The target is a CENP-V/GFA domain-containing protein from Gammaproteobacteria.

Target sequence: MIKGSCHCKSIQFVIDEASLDVRRCYCETCRKLSGADYSVVALVSRSQFAMVGKRQKLSQYISKPGKTQHTCFAPIFVEVESQPDLCRVRLGLLDNRPSVNVSGHMWVSEMPSWCKIEDELPIYTHDYPGR

Starting nanobody, numbered sequentially along the chain: QVQLVESGGGLVQAGGSLRLSCAASGRISRIRGLGWFRQAPGKEREFVAVVSWNLDLTDYAHSVKGRFTISRDNAKNTVYLQMNSLKPEDTAVYYCAVNLGLLLRDEFDYWGQGTQVTVSS

Predicted starting complex, target first:
């Protein structure tokens, strides 16, 4: 069982670690919401993700039609209307630093010039194929 | 869409114990969590405890933490509230409720009819 939280601890969550699929995204939305060169997200089935906390600390932001960002100051997870059985959880919020492997890089078409990919993982111009 | 049936309420002396049960039926595949609320006469309904349907995530009201334990039996689609060290202020109607959303403590969508718990001094 993987645990995570926002920095202030007002929102706490758990993930079943058997289902982690971890990706890096370089799209402009991900960079601006993260304040970083990319986001790192785990694709988790809704049934493997549970969250508790103070409702007034959790904000919603629609970053584009069909994509809802859930935040406590910083992004926690994203819901995509076309994939209602998945949650995209920000890996940087994990408390116990589990051993995970990033599976690839997506939206590199929007990667800024100062970024470099120095591994041999798959690279996608836009979304991952199939998901 | 979800039906909830509470049982196990009754009269107990202070310091005693009760175990409440809540059986869920209907469209249970959408359930994210099942929780307990209570309402004393003249007071607002208050949160007591919640458990996630298929993960090990629980939350408790501060007033019951350490005395009450919520648990589930998914084979029976049933959630239990073990109430120990009962106090007269625990006297209330206890309601079972279902959460379909992501925050287990908020946005409860379906409610049971309630079961009376009375704690005498």
């Amino acid at each position: 069982m993987i645990k995570g939280s926002c920095h202030c601890k007002s929102i706490q969550f758990v993930i079943d670690e058997a289902s982690l699929d971890v990706r890096r995204c370089y799209c402009e939305t991900c960079r601006k919401l993260s304040g970083a060169d990319y986001s790192v997200v785990a694709l988790v089935s809704r049934s493997q993700f549970a969250m508790v906390g103070k409702r007034q600390k959790l904000s919603q932001y629609i970053s584009k039609p069909g994509k809802t960002q859930h935040t406590c100051f910083a992004p926690i997870f994203v819901e995509v209307e076309s994939q209602p059985d998945l949650c995209r959880v920000r890996l940087g919020l994990l408390d116990n630093r589990p051993s995970v492997n990033v599976s690839g890089h997506m939206w590199v078409s929007e990667m800024p010039s100062w970024c470099k990919i120095e591994d041999e993982l798959p690279i996608y111009t836009h979304d991952y194929p199939g998901r | 869409q979800v039906q909830l049936v509470e049982s196990g309420g009754g009269l107990v002396q202070a310091g005693g114990s009760l175990r409440l049960s809540c059986a869920a039926s209907g469209r249970i595949s959408r359930i994210r969590g099942l929780g307990w609320f209570r309402q004393a006469p003249g007071k607002e309904r208050e949160f007591v405890a919640v458990v996630s349907w298929n993960l090990d995530l629980t939350d408790y009201a501060h007033s019951v933490k350490g005395r009450f334990t919520i648990s589930r039996d998914n084979a029976k689609n049933t959630v239990y509230l073990q109430m120990n060290s009962l106090k007269p202020e625990d006297t209330a109607v206890y309601y079972c409720a279902v959460n379909l959303g992501l925050l287990l403590r908020d946005e409860f969508d379906y409610w049971g009819q309630g079961t009376q718990v009375t704690v005498s001094s």

All structures and binding outcomes here are computed predictions, not measurements.

## Design 1

Would the nanobody bind better or worse after Asn54Tyr, Leu55Phe and Leu103Phe? Worse, by prediction, so the starting design remains the incumbent.

In the binder's CDR2 loop, Asn54 hydrogen-bonds to the backbone of target Ser47, and Leu55 rests against target Val14, Gln48, Phe49 and Ala50. In CDR3, Leu103 meets target Met51, Val52, Arg55 and Leu58. The aromatic rings may crowd this fit, but the variant cannot be placed reliably, and no single substitution can be blamed.

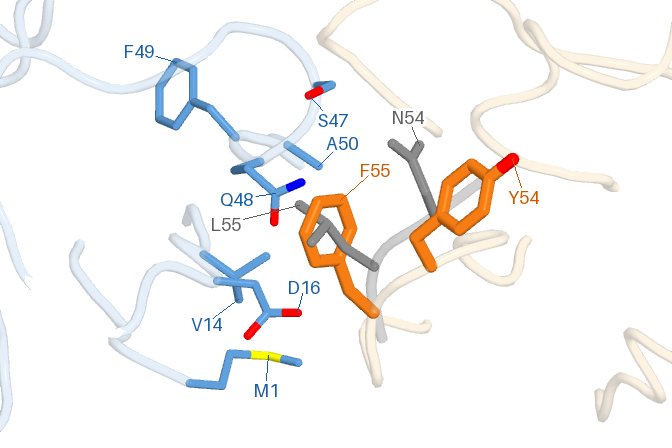
Leu55Phe and Asn54Tyr near target Val14, Ser47 and Phe49, with old side chains gray, new ones orange and target residues blue. Dashes in these pictures mark polar contacts in a single prediction; only those that persist from model to model count as bonds in the text.

## Design 2

What happens to binding if we go with Asn54Ile, Gly101Val and Glu107Phe? Predicted binding gets much weaker.

Isoleucine lacks the amide that binder Asn54 offers target Ser47. In CDR3, Gly101 makes no lasting contact and Glu107 only grazes target Arg55, though replacing a flexible glycine could distort the loop. With no dependable model of the complex, the cause stays open.

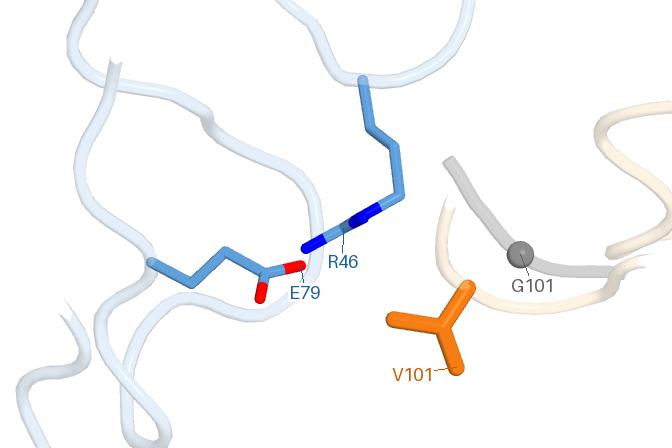
Gly101Val, with target Arg46 and Glu79.

## Design 3

Does Leu103Arg make a better binder, a worse one or an equivalent? A worse one, as modelled.

Binder Leu103 lies among target Met51, Val52 and Leu58, beside Arg55. Arginine would bring a positive charge to a mostly nonpolar patch that already has one. That mismatch is an inference, since the variant's position on the target is uncertain.

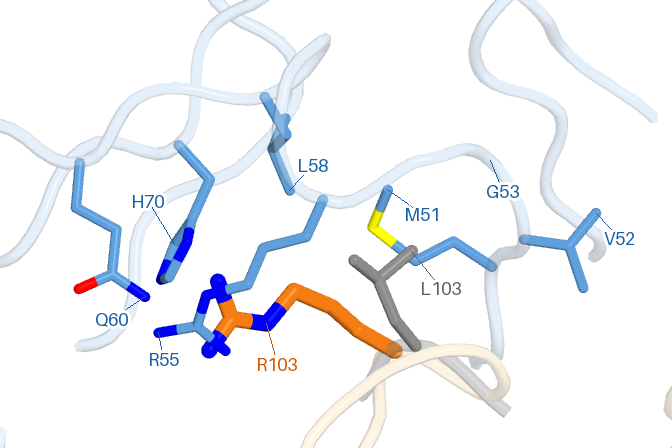
Leu103Arg, with target Met51, Val52, Arg55 and Leu58.

## Design 4

Is Arg105Gln a gain or a loss for binding? A predicted gain, and this design becomes the incumbent.

Arg105 in CDR3 has no consistent partner. Glutamine settles against target Val52 and Gly53 and hydrogen-bonds to the Gly53 backbone. A shorter, neutral side chain seems to suit the accessible backbone around a glycine.

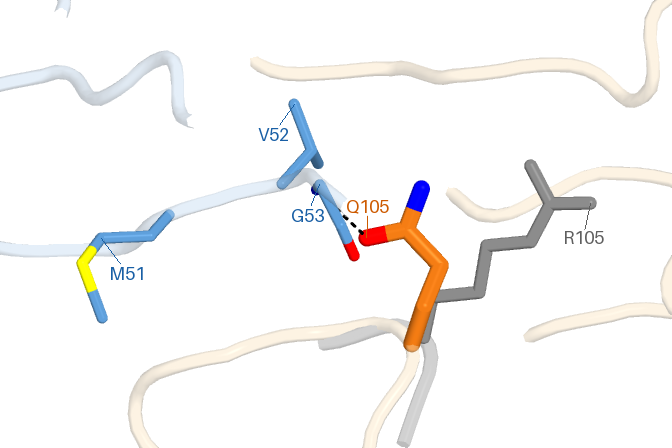
Arg105Gln, with target Met51, Val52 and Gly53.

## Design 5

Would binding be better or worse after Asp59Tyr and Leu103Ile? Worse, the prediction says, and both are dropped.

In CDR2, Tyr59 keeps the aspartate's contact with target Val52 and adds Gly53. Binder Ile103 keeps target Met51 and Arg55 and reaches Leu58, but lets go of Val52 and Gly53, while binder Leu104 picks up target Ala50. Isoleucine branches close to the backbone and may cover this patch less well, though it is not tested alone.

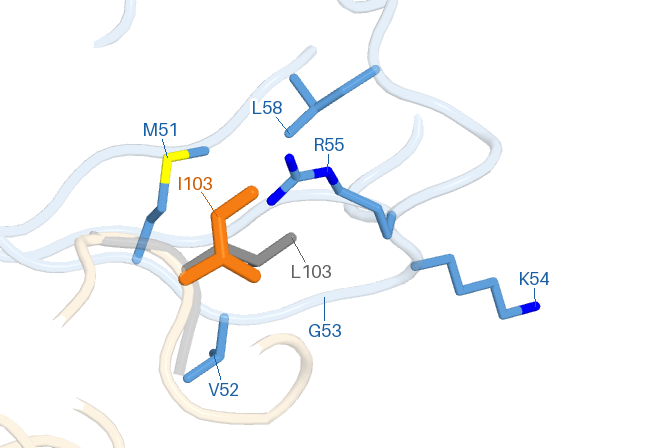
Leu103Ile, with target Met51, Val52, Gly53, Arg55 and Leu58.

## Design 6

What happens with Leu55Val, Asp59Arg and Leu103Pro? Computed binding weakens sharply, so design 4 stays.

No trustworthy arrangement of the complex emerges. Valine shortens the binder's reach toward target Val14 and Phe49, arginine reverses the charge beside target Val52, and proline constrains CDR3 where it meets target Met51. Any of these could contribute.

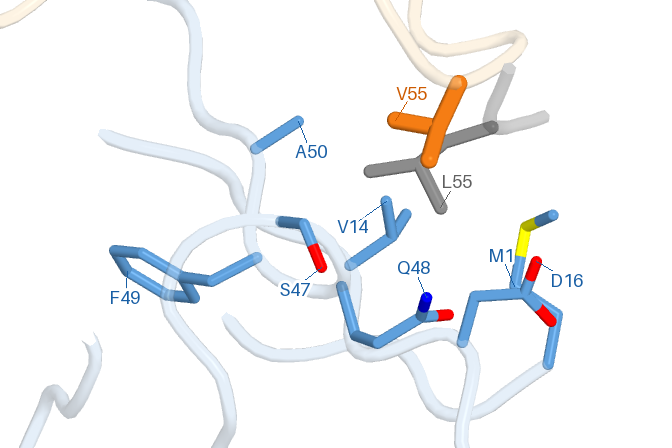
Leu55Val, with target Val14, Gln48, Phe49 and Ala50.

## Design 7

Take Leu57Ile and Leu102Ile: better binder, worse binder or equivalent? Better, as predicted by the model, and both join Gln105 in the new incumbent.

In CDR2, Ile57 keeps target Val14 and Val52, trading Ala50 and Met51 for Phe13. In CDR3, Ile102 adds packing against target Ala50 and Met51 while retaining Arg46, Phe49, Phe77 and the backbone hydrogen bond to Met51. Leucine and isoleucine are equally sized and nonpolar, so shape probably explains the gain, which belongs to the pair.

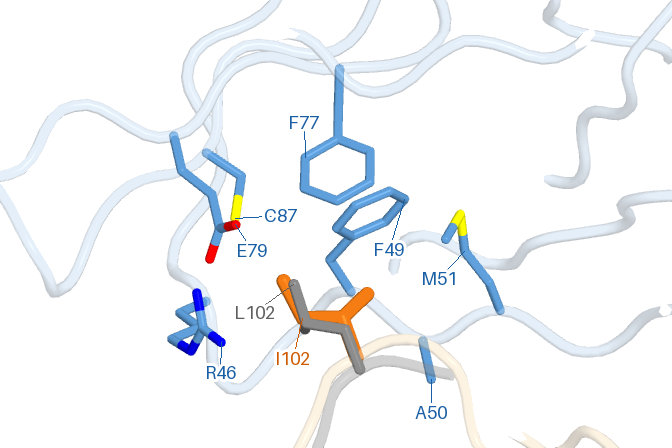
Leu102Ile, with target Arg46, Phe49, Ala50, Met51 and Phe77.

## Design 8

Are Ile57Ser and Ile102Phe together a gain or a loss? Seemingly a large loss in modelled binding.

Serine offers little to target Phe13, Val14 and Val52, the nonpolar partners of binder Ile57. Phenylalanine may be too bulky for the space binder Ile102 fills beside target Phe49 and Phe77. Both ideas are tentative, because the binder's placement is unresolved.

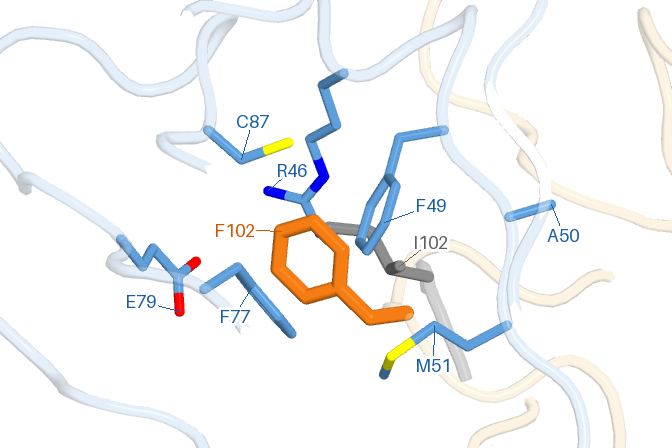
Ile102Phe, with target Arg46, Phe49, Met51 and Phe77.

## Design 9

Would the nanobody bind better or worse after Ile57Met, Leu103Gln and Asp106Ser? It is expected to bind far worse.

Binder Met57 keeps the isoleucine's partners and adds target Met51, and binder Leu104 gains target Ala50. However, binder Gln103 loses target Val52 and Arg55 while gaining Leu58. Ser106 in CDR3 still touches target Arg55 but cannot form the aspartate's salt bridge. The lost charge pairing and nonpolar cover plausibly outweigh the additions.

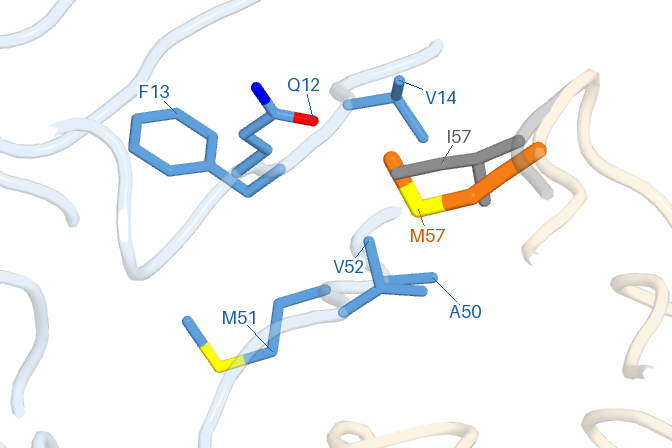
Ile57Met, with target Phe13, Val14, Met51 and Val52.

## Design 10

What happens to binding with Asp56Tyr, Asp59Gln and Asp106Glu? It gets much weaker in the prediction.

Binder position 56 still only brushes target Met1 and Val14, and position 59 still meets target Val52. Binder Glu106 keeps the charge but loses the salt bridge to target Arg55, which pairs with binder Glu107 instead. The binder also loses Asn54's hydrogen bond and Gln105's contact with target Val52, suggesting that both loops shift.

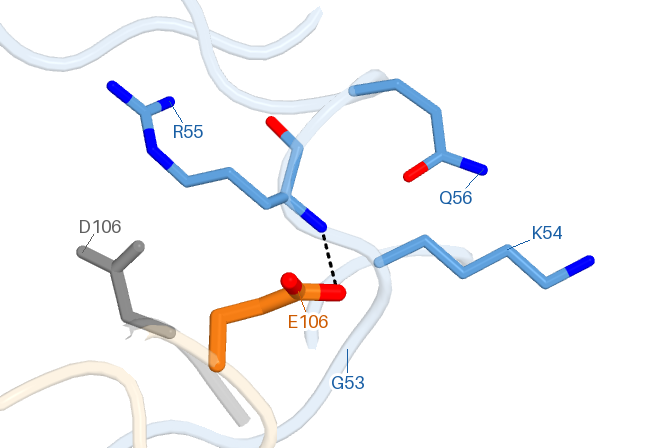
Asp106Glu, with target Lys54 and Arg55.

## Design 11

Do Asn54Met and Leu103Val give a better, worse or equivalent binder? A far worse one, as computed.

Binder Met54 gives up the hydrogen bond to target Ser47 and finds no stable replacement. Binder Val103 touches target Met51 and Leu58 but no longer Val52 or Arg55. Both a missing polar anchor and a shorter reach may matter.

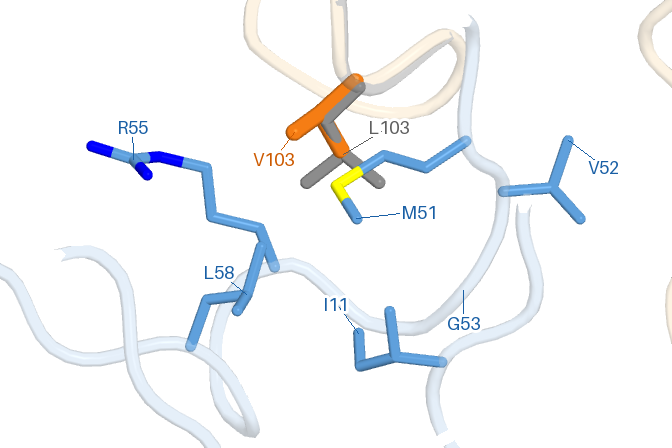
Leu103Val, with target Met51, Val52, Arg55 and Leu58.

## Design 12

Is the variant with Leu55Phe and Ile102Arg a gain or a loss? A large predicted loss.

Binder Leu55 fits against target Val14, Asp16, Gln48, Phe49 and Ala50, where a ring may lack room. Binder Arg102 would put positive charge beside target Arg46 and the nonpolar Phe49 and Phe77. The modelled complex is too uncertain to confirm either idea.

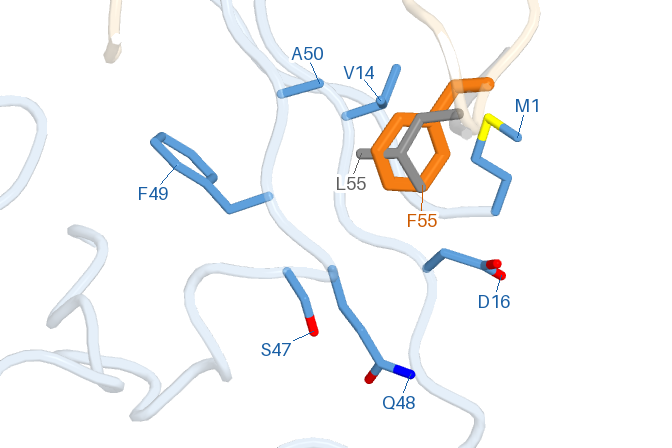
Leu55Phe, with target Val14, Asp16, Gln48 and Phe49.

## Design 13

Would binding be better or worse after Ile57Met, Thr58Met and Asp106Glu? Far worse, by prediction, leaving design 7 as the incumbent.

Binder Met57 adds target Ala50 and Met51, while Met58 loses the threonine's faint touch on target Val52. Binder Glu106 again lacks the salt bridge to target Arg55. In CDR1, Arg32 now leans on target Arg46 but loses its hydrogen bonds to the Arg46 and Phe49 backbone, and binder Ile102 parts from Arg46. Extra packing apparently does not repay the lost polar links.

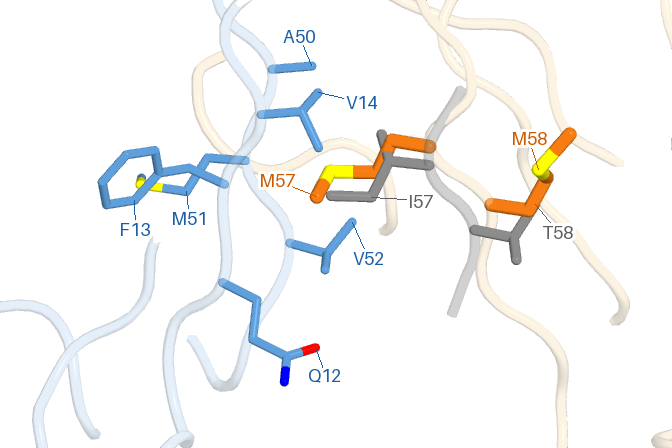
Ile57Met and Thr58Met, with target Phe13, Val14 and Val52.

## Design 14

What happens if we go with Asp59Tyr, Asn99Thr and Leu103Phe? Predicted binding improves, and all three pass into the new incumbent.

Binder Tyr59 extends from target Val52 to Gly53. Binder Phe103 keeps target Met51, Val52 and Arg55 and adds Gly53 and Leu58. The broader aromatic cover may offset the packing that binder Ile102 loses with target Ala50 and Met51, and binder Gln105 with target Val52. Binder Leu104 also gains target Ala50. Neither residue at CDR3 position 99 engages the target steadily, so contacts do not explain its role.

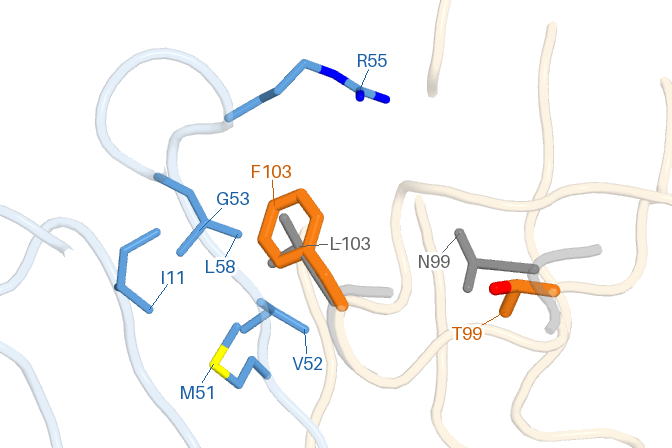
Leu103Phe and Asn99Thr, with target Met51, Val52, Gly53, Arg55 and Leu58.

## Design 15

Consider Ile57Tyr: better binder, worse binder or equivalent? Far worse in the model.

Tyrosine keeps target Val14 and Val52 but loses Phe13, and nearby binder Leu55 comes away from target Val14, Phe49 and Ala50. The large ring probably unseats CDR2. New CDR3 packing against target Ile11, Gly53 and Arg55 does not compensate.

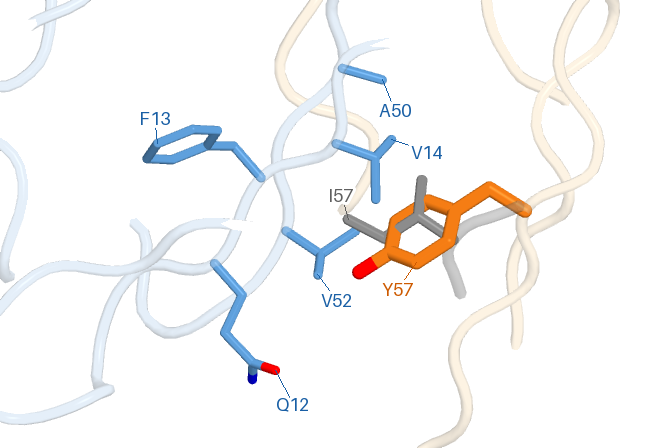
Ile57Tyr, with target Phe13, Val14 and Val52.

## Design 16

Do Ile57Thr, Tyr59Glu and Leu100Phe amount to a gain or a loss? A large loss in expected binding.

Binder Thr57 holds only target Val14, losing Phe13 and Val52, and binder Glu59 loses target Gly53. In CDR3, Phe100 merely skims target Arg46, as leucine does. Smaller, more polar CDR2 side chains likely leave the target's strands less well covered.

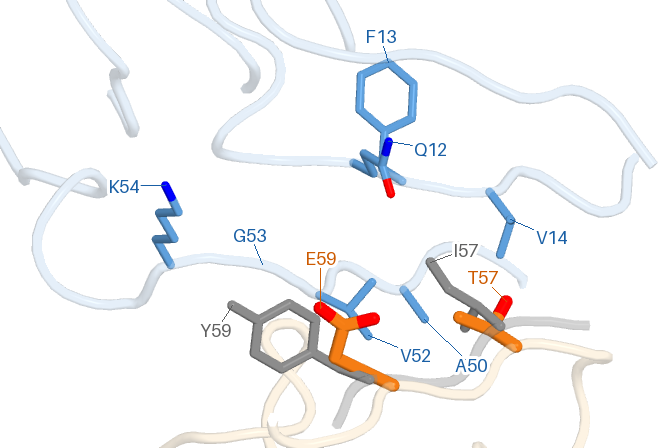
Ile57Thr and Tyr59Glu, with target Phe13, Val14, Val52 and Gly53.

## Design 17

Would the nanobody bind better or worse after Tyr59Asp? Worse, according to the prediction, so the tyrosine stays.

Aspartate keeps target Val52 but loses Gly53, while binder Asp106 gains packing against target Arg55. This reversal isolates one substitution from design 14: Tyr59 helps in this background, probably because its ring spans more of the target.

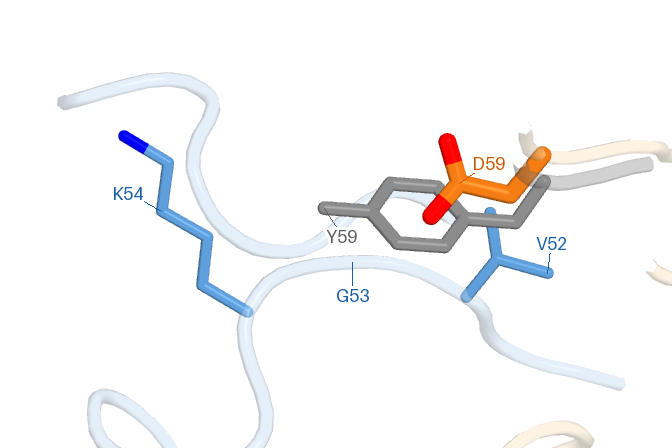
Tyr59Asp, with target Val52, Gly53 and Lys54.

## What the target wants

Design 14 is the best overall and is predicted to bind far better than the start, with a confidently modelled interface. It carries Leu57Ile, Asp59Tyr, Asn99Thr, Leu102Ile, Leu103Phe and Arg105Gln.

Final sequence: QVQLVESGGGLVQAGGSLRLSCAASGRISRIRGLGWFRQAPGKEREFVAVVSWNLDITYYAHSVKGRFTISRDNAKNTVYLQMNSLKPEDTAVYYCAVTLGIFLQDEFDYWGQGTQVTVSS

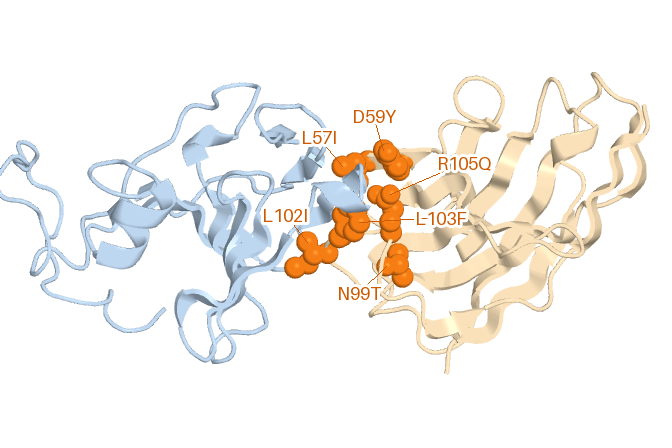
The final complex, with the target pale blue, the binder pale orange and side chains that differ from the start as orange spheres.

The predictions favor nonpolar cover of the target strand from Phe49 to Gly53 and its neighbours Phe13, Val14 and Phe77. On the binder, that means medium aliphatic side chains at Leu55, Ile57 and Ile102, and aromatic rings at Tyr59 and Phe103. Support for Phe103 is less direct, since it appears only in combinations, including the weaker design 1.

They also favor keeping the binder's polar links. Arg32, Asn54 and Gln105 hydrogen-bond to the target backbone, the main chain at 102 and 104 pairs with target Met51, and Asp106 forms a salt bridge with target Arg55.

Single substitutions argue against tyrosine at binder position 57, aspartate at 59, and arginine at 103 or 105. Combined ones suggest, less firmly, avoiding small polar residues at 57, bulk or charge at 102, isoleucine, valine, proline or glutamine at 103, and the replacement of Asn54, Leu55 or Asp106, the last even by glutamate.